Side-chain replacements in a nanobody modelled against a BON domain protein

The starting design is a 126-residue nanobody (VHH), modelled against a largely acidic patch of helices and loops on a BON domain-containing protein from Micromonosporaceae. All structures and binding effects described here come from computation rather than laboratory measurement. Residues are numbered sequentially along each chain, not by an antibody scheme.

Target sequence: MIIDQHVESELHQLLIEDERIAEQGIRVVRTEDGVSLVGEVESADRRDLICQVIAEAFPELPVHCNIGLTRVHEPQDVEEL

Starting design: EVQLVESGGGLVQAGDSLRLSCTASGRGSRPSIVAWFRQAPGKEREFVSVIRRFLGRTDYADSVRGRFSISADSAKNTVYLQMNSLKPEDTAVYYCAVVRYPSYLGNIRESDALHWGQGTQVTVSS

The two are predicted to dock like this:
Amino acid sequence: MIIDQHVESELHQLLIEDERIAEQGIRVVRTEDGVSLVGEVESADRRDLICQVIAEAFPELPVHCNIGLTRVHEPQDVEEL
Amino acid sequence: EVQLVESGGGLVQAGDSLRLSCTASGRGSRPSIVAWFRQAPGKEREFVSVIRRFLGRTDYADSVRGRFSISADSAKNTVYLQMNSLKPEDTAVYYCAVVRYPSYLGNIRESDALHWGQGTQVTVSS
Repeated sequence: MIIDQHVESELHQLLIEDERIAEQGIRVVRTEDGVSLVGEVESADRRDLICQVIAEAFPELPVHCNIGLTRVHEPQDVEEL
Repeated sequence: EVQLVESGGGLVQAGDSLRLSCTASGRGSRPSIVAWFRQAPGKEREFVSVIRRFLGRTDYADSVRGRFSISADSAKNTVYLQMNSLKPEDTAVYYCAVVRYPSYLGNIRESDALHWGQGTQVTVSS
């Protein structure tokens, strides 16, 4: 179980270069056997797209998709911060 | 499913140059690690070159170092192998392949490849 030290740079480069993503607020965190993607995006669809694109580009790299959703204002109780 | 298509092979004379292309399409079409292998008649398939596309880092088998150059066009999902100063011993079917992560440059074996192209023939006559 060896994770190349350059994996963070490779993932970062993909995240900013890919037109479908172009996301700057996602951190890549190395774990014992892979990586975790951490941050917030505007929707579940965007989170799923980002994690799918990463998994497809880095086959067999364990990727933990820990991207949360930015809380957006719902017309219910609380305005978004 | 990713699909890889090699092109650019042909018959050339010793000393000539050729440029091979490997274009990825379909699901998973942006692989991070792409390698070229080749198989001469009667021989096992051998590593030629590898690129880590998002870093631009490359490596080469000793037999081609200094003569071959691998590069990528990220906008087109295409990896190139520029082959200069070709010799008859470079005659082979050339394959591109998607390589599993975290394979390291310089340690790539045929067993590290997950998906293969169909191959393109390069024949170098004297």

All three of the binder's complementarity-determining regions (CDRs) face the target. In CDR1, Ser32 hydrogen-bonds to the backbone of target Ala57 and rests against target Phe58, while Arg30 lies near the like-charged target Arg20. CDR2 meets a helix: Phe54 lies against target Glu10, Gln13, Leu14 and the neighboring Phe58, and Leu55 against target His6 and Glu10. Binder Arg52 forms salt bridges with target Asp4 and Glu10, and binder Arg57 hydrogen-bonds to target His6.

In CDR3, Tyr101 sits among target Asp4, Val7, Glu10, Phe58 and Leu61, with hydrogen bonds to Glu10 and to the backbones of Val7 and Pro59. Binder Arg100 pairs with target Glu60, and binder Leu114 covers target Pro59 and Glu60. Each variant is made from, and compared with, the parent sequence, meaning the best design up to that point.

Predicted binding after Leu114Tyr deteriorates sharply. The CDR3 leucine lies against target Pro59 and Glu60, whereas the tyrosine variant yields no reliable complex. A larger, rigid ring may fit poorly against this target loop. The starting design remains the parent.

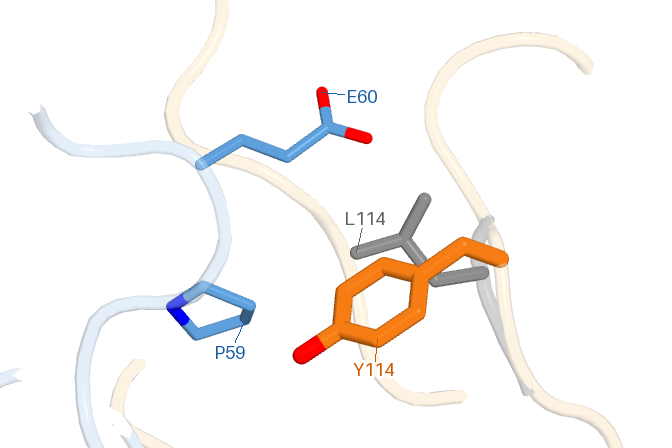
Leu114Tyr laid onto the parent's pose beside target Pro59 and Glu60, with the old side chain gray, the new one orange and target residues blue. These views use one predicted model apiece and draw its polar contacts as dashes; the text counts only contacts that most of the models share.

Phe54Tyr together with Leu105Asp seems to enhance predicted affinity. Tyr54 keeps the phenylalanine's contacts and also reaches target Glu17, plausibly because a hydroxyl suits the polar edge of this patch. Position 105, in CDR3, makes no lasting contact with either side chain. Elsewhere, the backbone of binder Gly28 gains a hydrogen bond to target Glu56, and binder Arg30 a salt bridge to target Glu19. The credit cannot be divided between the replacements, and both are carried forward.

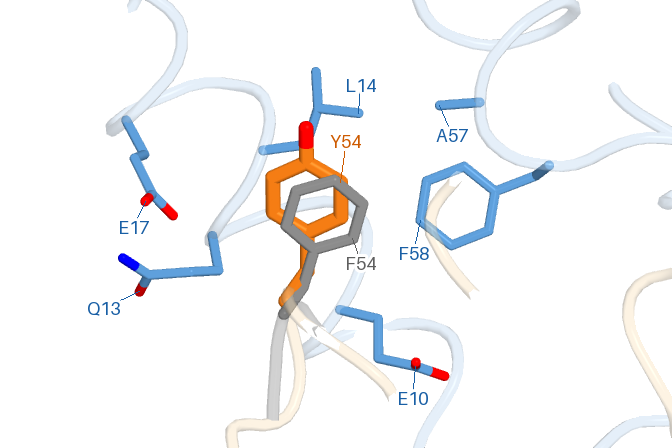
Phe54Tyr with target Glu10, Gln13, Leu14, Glu17 and Phe58.

There is reason to expect that Tyr101Leu makes binding much weaker. Leucine still touches the hydrophobic target residues Val7, Phe58 and Leu61, but loses the contacts with Asp4 and Glu10 and the backbone hydrogen bond to Pro59. Binder Tyr54 also slips off target Glu17 and Phe58. The site appears to need the reach and polar tip of tyrosine as well as its hydrophobicity, so Tyr101 stays.

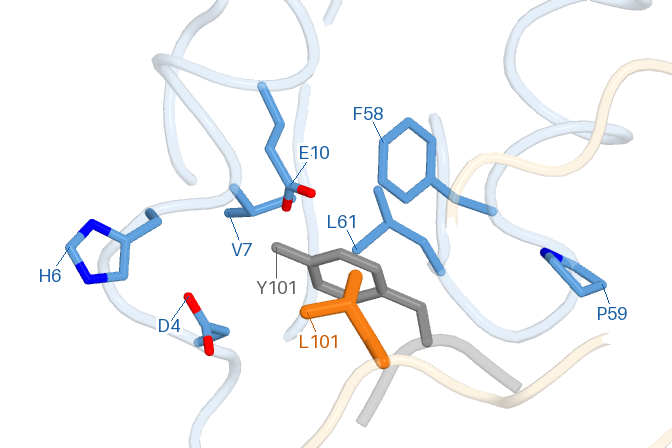
Tyr101Leu among target Asp4, Val7, Glu10, Phe58, Pro59 and Leu61.

It seems that Ser32Asn and Tyr54Ser, placed in the parent sequence, are highly unfavorable to predicted binding. No dependable pose emerges. Serine at 54 removes the ring that covers target Leu14 and Phe58, while asparagine may crowd the close approach of position 32 to target Ala57. Either could be responsible, and neither is kept.

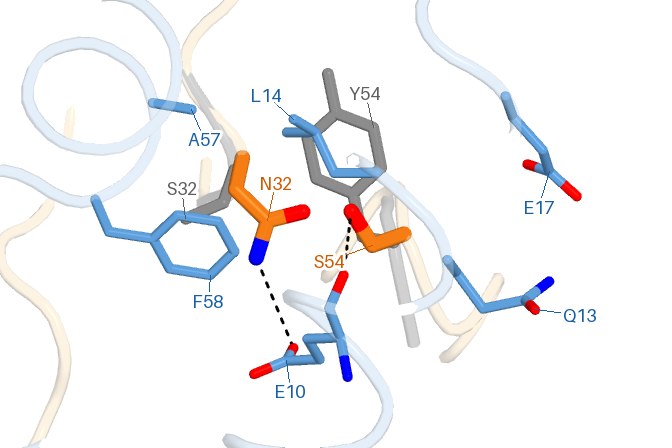
Tyr54Ser and Ser32Asn with target Glu10, Gln13, Leu14, Glu17, Ala57 and Phe58.

Grafting Tyr54Asn and Pro102Asn onto the parent sequence greatly loosens its modelled grip, leaving the binder without a settled position. In the parent, CDR3 Pro102 only grazes target Asp4, whereas Tyr54 lies broadly across the target helix. Loss of the aromatic surface is the likelier cause, although the pair does not isolate it. Both are discarded.

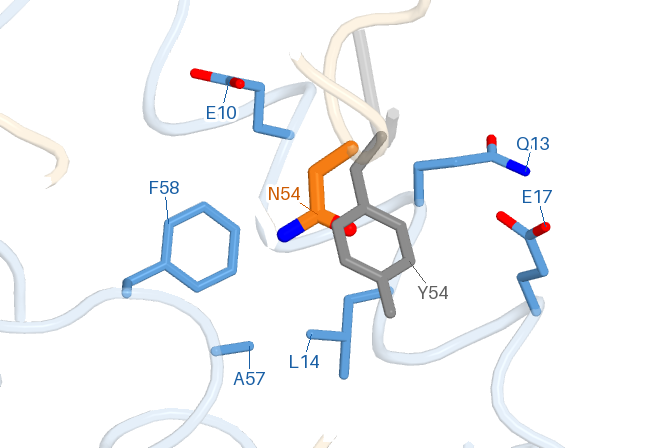
Tyr54Asn laid onto the parent's pose, with target Glu10, Gln13, Leu14, Glu17 and Phe58.

As a result of Ser32Pro, predicted affinity decreases steeply. Serine bonds to the backbone of target Ala57 through both its own backbone and its side chain, while the proline variant has no credible pose. Proline lacks a hydroxyl and an amide hydrogen and restricts the loop, any of which could disrupt this close fit. Ser32 is retained.

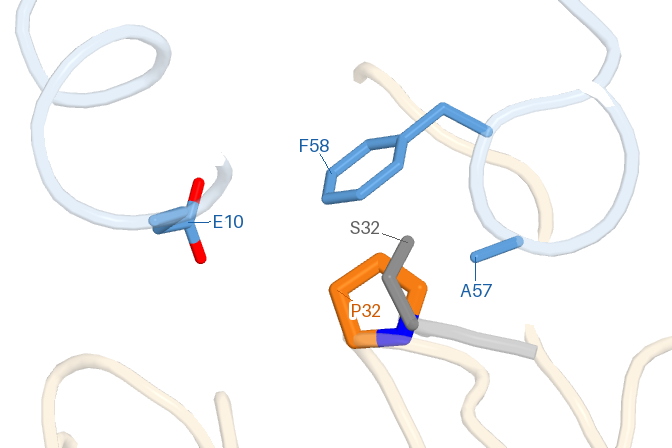
Ser32Pro near target Glu10, Ala57 and Phe58.

Computed binding after Ser103Arg and Tyr104Ser improves. Both CDR3 positions previously only brush the target's N-terminal segment. Arg103 now lies against target Ile3, Ser104 lightly touches target Ile2, Ile3 and Asp4, and binder Pro102 settles against Asp4. A long, positive side chain may suit this acidic target, and a smaller neighbor may let the loop approach more closely. The pair enters the parent sequence with its separate effects unresolved.

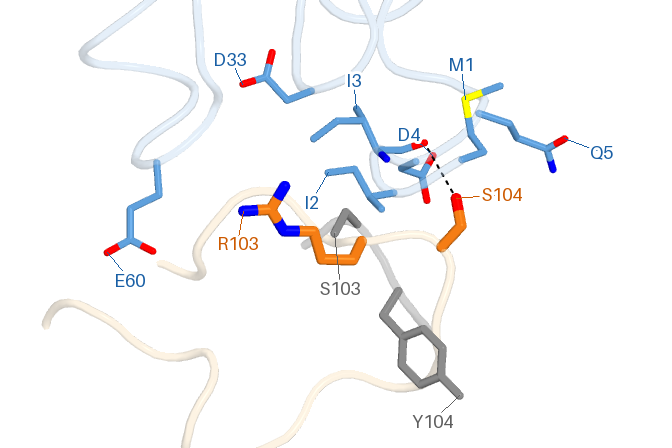
Ser103Arg and Tyr104Ser with target Met1, Ile2, Ile3, Asp4 and Gln5.

Pro102Gln with Ser104Pro seems to diminish predicted affinity severely. In the parent, Pro102 rests on target Asp4 and shares a backbone hydrogen bond with it, and Ser104 skims the same segment. The variant cannot be placed with confidence. Shifting the proline along CDR3 may reshape the loop unfavorably, and the parent is unchanged.

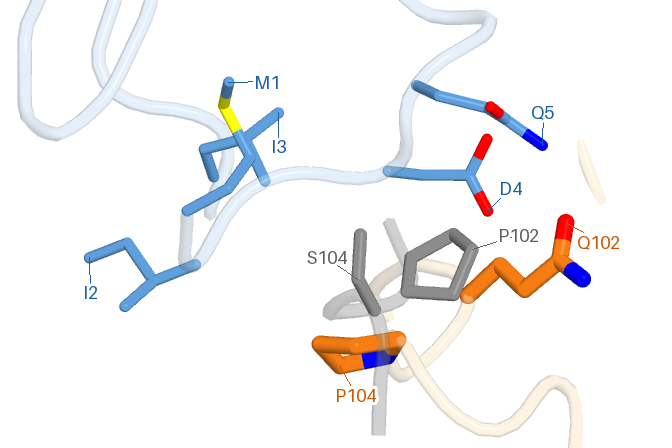
Pro102Gln and Ser104Pro laid onto the parent's pose, with target Met1 through Gln5.

There is reason to expect that Leu55Asn and Arg100Lys make binding far weaker. No reliable arrangement is found. Asparagine offers less nonpolar surface to target His6 and Glu10, and lysine keeps the charge opposite target Glu60 but lacks arginine's broad, flat bonding group. Either loss could matter, and both replacements are dropped.

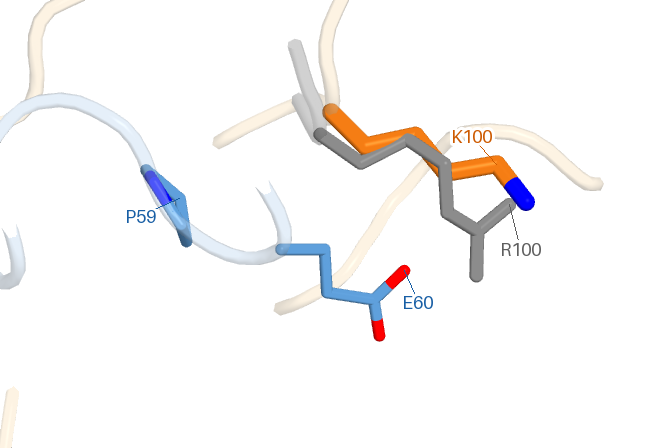
Arg100Lys laid onto the parent's pose beside target Pro59 and Glu60.

It seems that Tyr101Asn and Ser104Glu are strongly unfavorable to modelled binding, and the complex becomes uncertain. Asparagine is probably too short to span target Val7, Glu10, Phe58 and Leu61, consistent with the leucine result at 101. Glutamate at 104 also brings a negative charge near target Asp4. The parent keeps Tyr101 and Ser104.

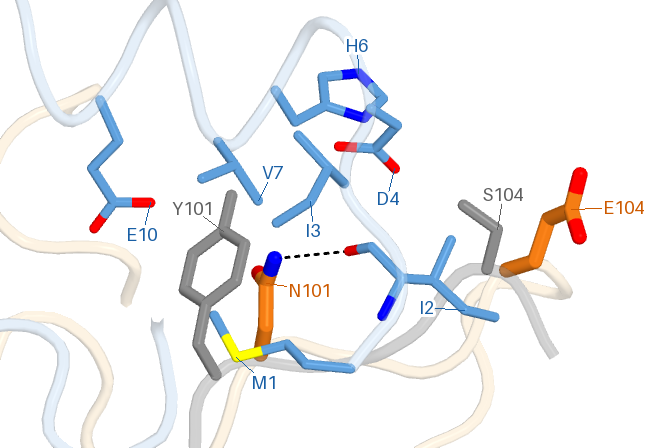
Tyr101Asn and Ser104Glu with target Ile2, Ile3, Asp4, His6, Val7 and Glu10.

Grafting Arg100Glu and Leu114Met onto the parent sequence markedly loosens its predicted grip. No trustworthy pose results. Both positions face target Glu60, where the charge reversal would turn a salt bridge into repulsion. That could explain the result, but methionine may also fit target Pro59 less well than leucine. Neither is adopted.

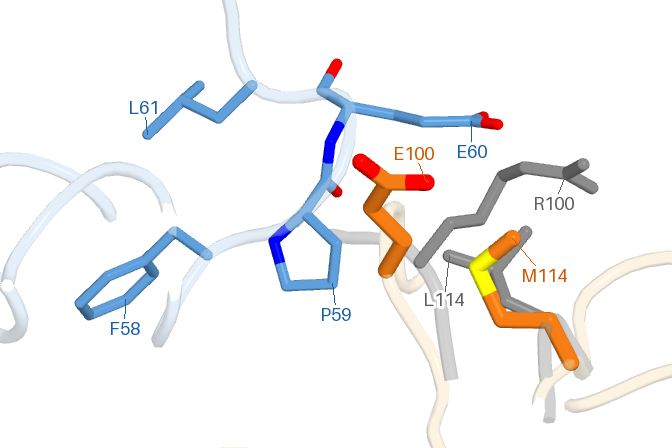
Arg100Glu and Leu114Met laid onto the parent's pose, with target Phe58 through Leu61.

As a result of Ser32Asp and Arg103Tyr, computed affinity falls substantially. Asp32 only skims target Ala57, without serine's hydrogen bonds or its contact with target Phe58, and Tyr103 retains just a slight touch on target Ile3. Aspartate cannot donate a side-chain hydrogen bond to a backbone carbonyl, and the pair makes the binder more negative against an acidic surface. Both factors may contribute, and the variant is set aside.

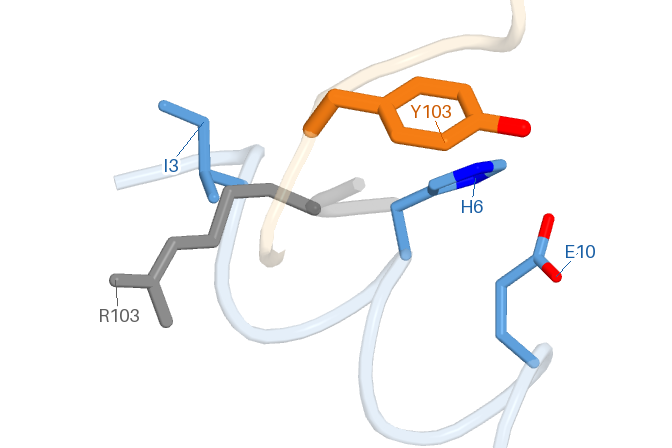
Arg103Tyr with the earlier binder laid onto the new pose, near target Ile3, His6 and Glu10.

Predicted binding after Pro102Trp and Leu114Val deteriorates greatly, with no well-defined complex. Tryptophan introduces considerable bulk beside target Asp4, and the shorter valine may fall short of target Pro59 and Glu60. The two effects cannot be separated, and the parent stands.

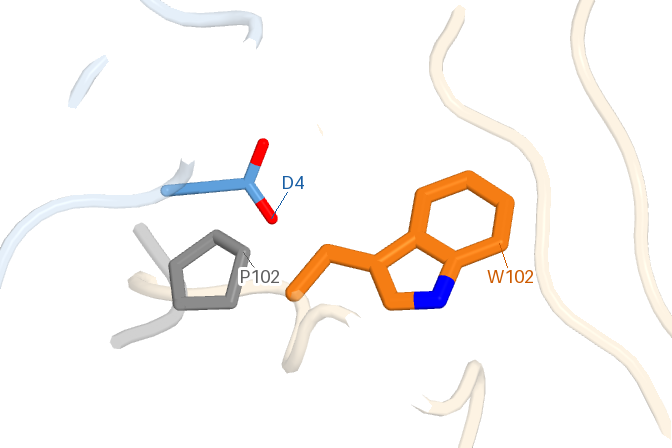
Pro102Trp laid onto the parent's pose beside target Asp4.

Val98Lys with Arg100Tyr seems to diminish modelled affinity heavily. The variant has no convincing pose. Tyrosine cannot reproduce the salt bridge to target Glu60, and lysine puts a long, charged side chain where CDR3 Val98 only grazes target Pro59. The nearby positive charge apparently fails to compensate, or is itself disruptive. Neither replacement is kept.

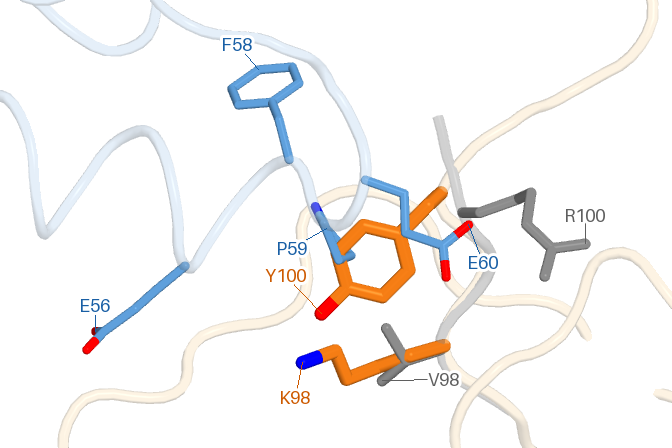
Arg100Tyr and Val98Lys laid onto the parent's pose, with target Glu56, Phe58, Pro59 and Glu60.

There is reason to expect that Gly106Asp makes binding neither appreciably stronger nor weaker. Neither residue at this CDR3 position holds a persistent contact, which probably explains the tolerance. A hydrogen bond from binder Arg57 to target His6 reappears without a clear overall gain, and the parent keeps Gly106.

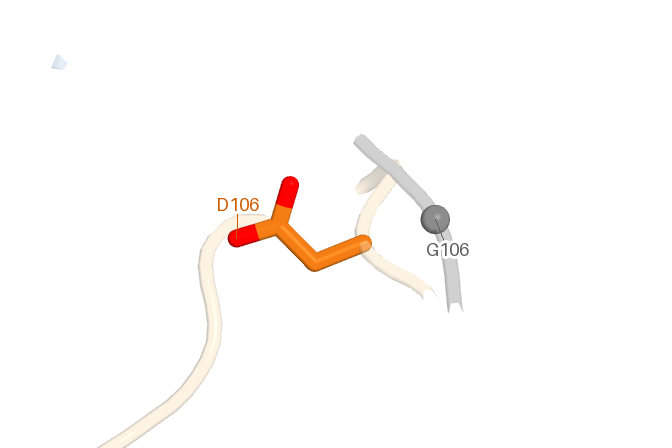
Gly106Asp, with no target residue close enough to be drawn.

It seems that Pro102Lys, placed in the parent sequence, is favorable to predicted binding. Lysine gives up proline's contacts with target Asp4 and only brushes target Ile2. Binder Arg103, however, now rests on Asp4 and hydrogen-bonds to the backbone of target Ile3, and binder Arg57 bonds to target His6. Binder Arg52 and Tyr101 lose their contacts with Asp4, and Tyr101 its hydrogen bond to target Val7. These exchanges do not clearly explain the gain, though a freer loop and added positive charge may help. Lys102 is carried forward.

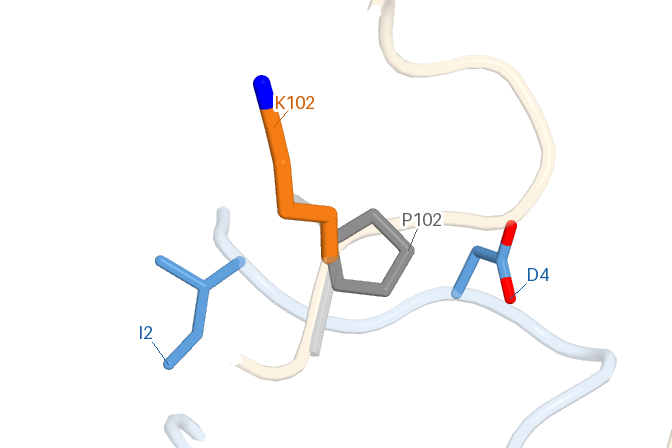
Pro102Lys with target Ile2 and Asp4.

Grafting Arg27Tyr and Tyr54Arg onto the parent sequence considerably loosens its predicted grip. In CDR1, Arg27 lightly touches target Gln52 and Glu56, and tyrosine grazes only Glu56. Arg54 keeps contact with target Glu10, Gln13 and Leu14 and gains a salt bridge to Glu17, but both it and binder Tyr101 lose contact with target Phe58. The new ion pair may not make up for that aromatic packing, although Tyr27 could share the blame. Both are rejected.

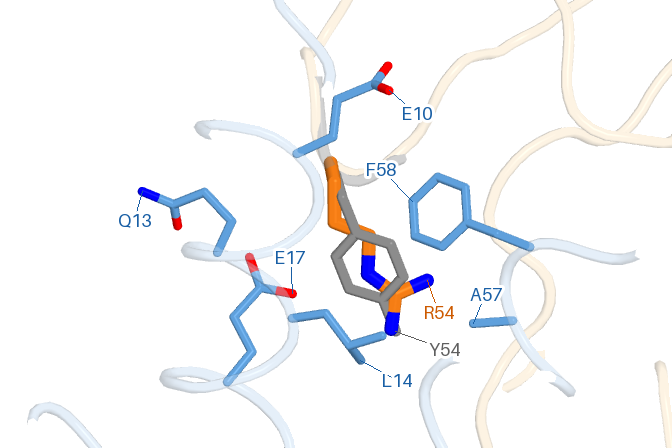
Tyr54Arg with target Glu10, Gln13, Leu14, Glu17 and Phe58.

The best design overall carries Phe54Tyr, Pro102Lys, Ser103Arg, Tyr104Ser and Leu105Asp. It is predicted to bind far better than the starting design, with a confidently modelled interface.

Final design: EVQLVESGGGLVQAGDSLRLSCTASGRGSRPSIVAWFRQAPGKEREFVSVIRRYLGRTDYADSVRGRFSISADSAKNTVYLQMNSLKPEDTAVYYCAVVRYKRSDGNIRESDALHWGQGTQVTVSS

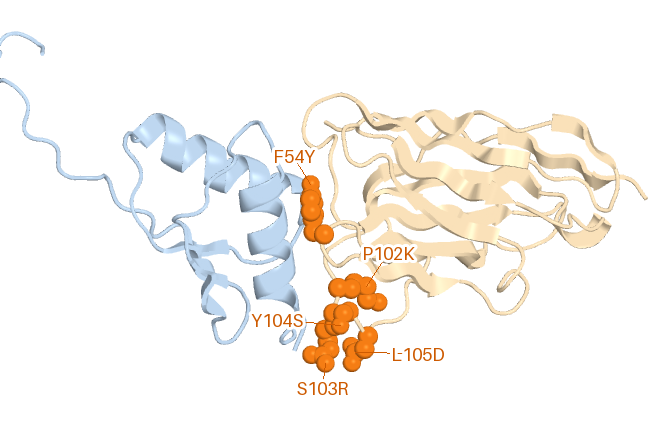
The whole final complex, with the target pale blue, the binder pale orange and the side chains that differ from the start as orange spheres.

The predictions favor a binder that covers the target's hydrophobic residues around Phe58 with aromatic rings. Tyrosine at 101 spans target Val7, Glu10, Phe58 and Leu61 and bonds to the backbone of Pro59, while tyrosine or phenylalanine at 54 covers target Leu14 and Phe58. Beside these, the models favor a small hydrogen-bond donor, serine, at 32 against target Ala57, and leucine at 114 against target Pro59 and Glu60. Arginine at 100, paired with target Glu60, and leucine at 55, on target His6 and Glu10, also appear worth keeping, although neither is replaced alone.

The predicted room for improvement lies largely in CDR3 positions 102 to 104, facing the target's N-terminus. Lysine is favored at 102, and in the final model Arg103 lies along target Met1 to Asp4 while Ser104 hydrogen-bonds to Asp4. Acidic residues are tolerated at 105 and 106, although Asp105 ends up near the like-charged target Asp4. The predictions argue against proline at 32, leucine at 101 and tyrosine at 114. Less directly, they discourage removing the ring at 54, even for a salt bridge, and placing acidic side chains at 32, 100 or 104.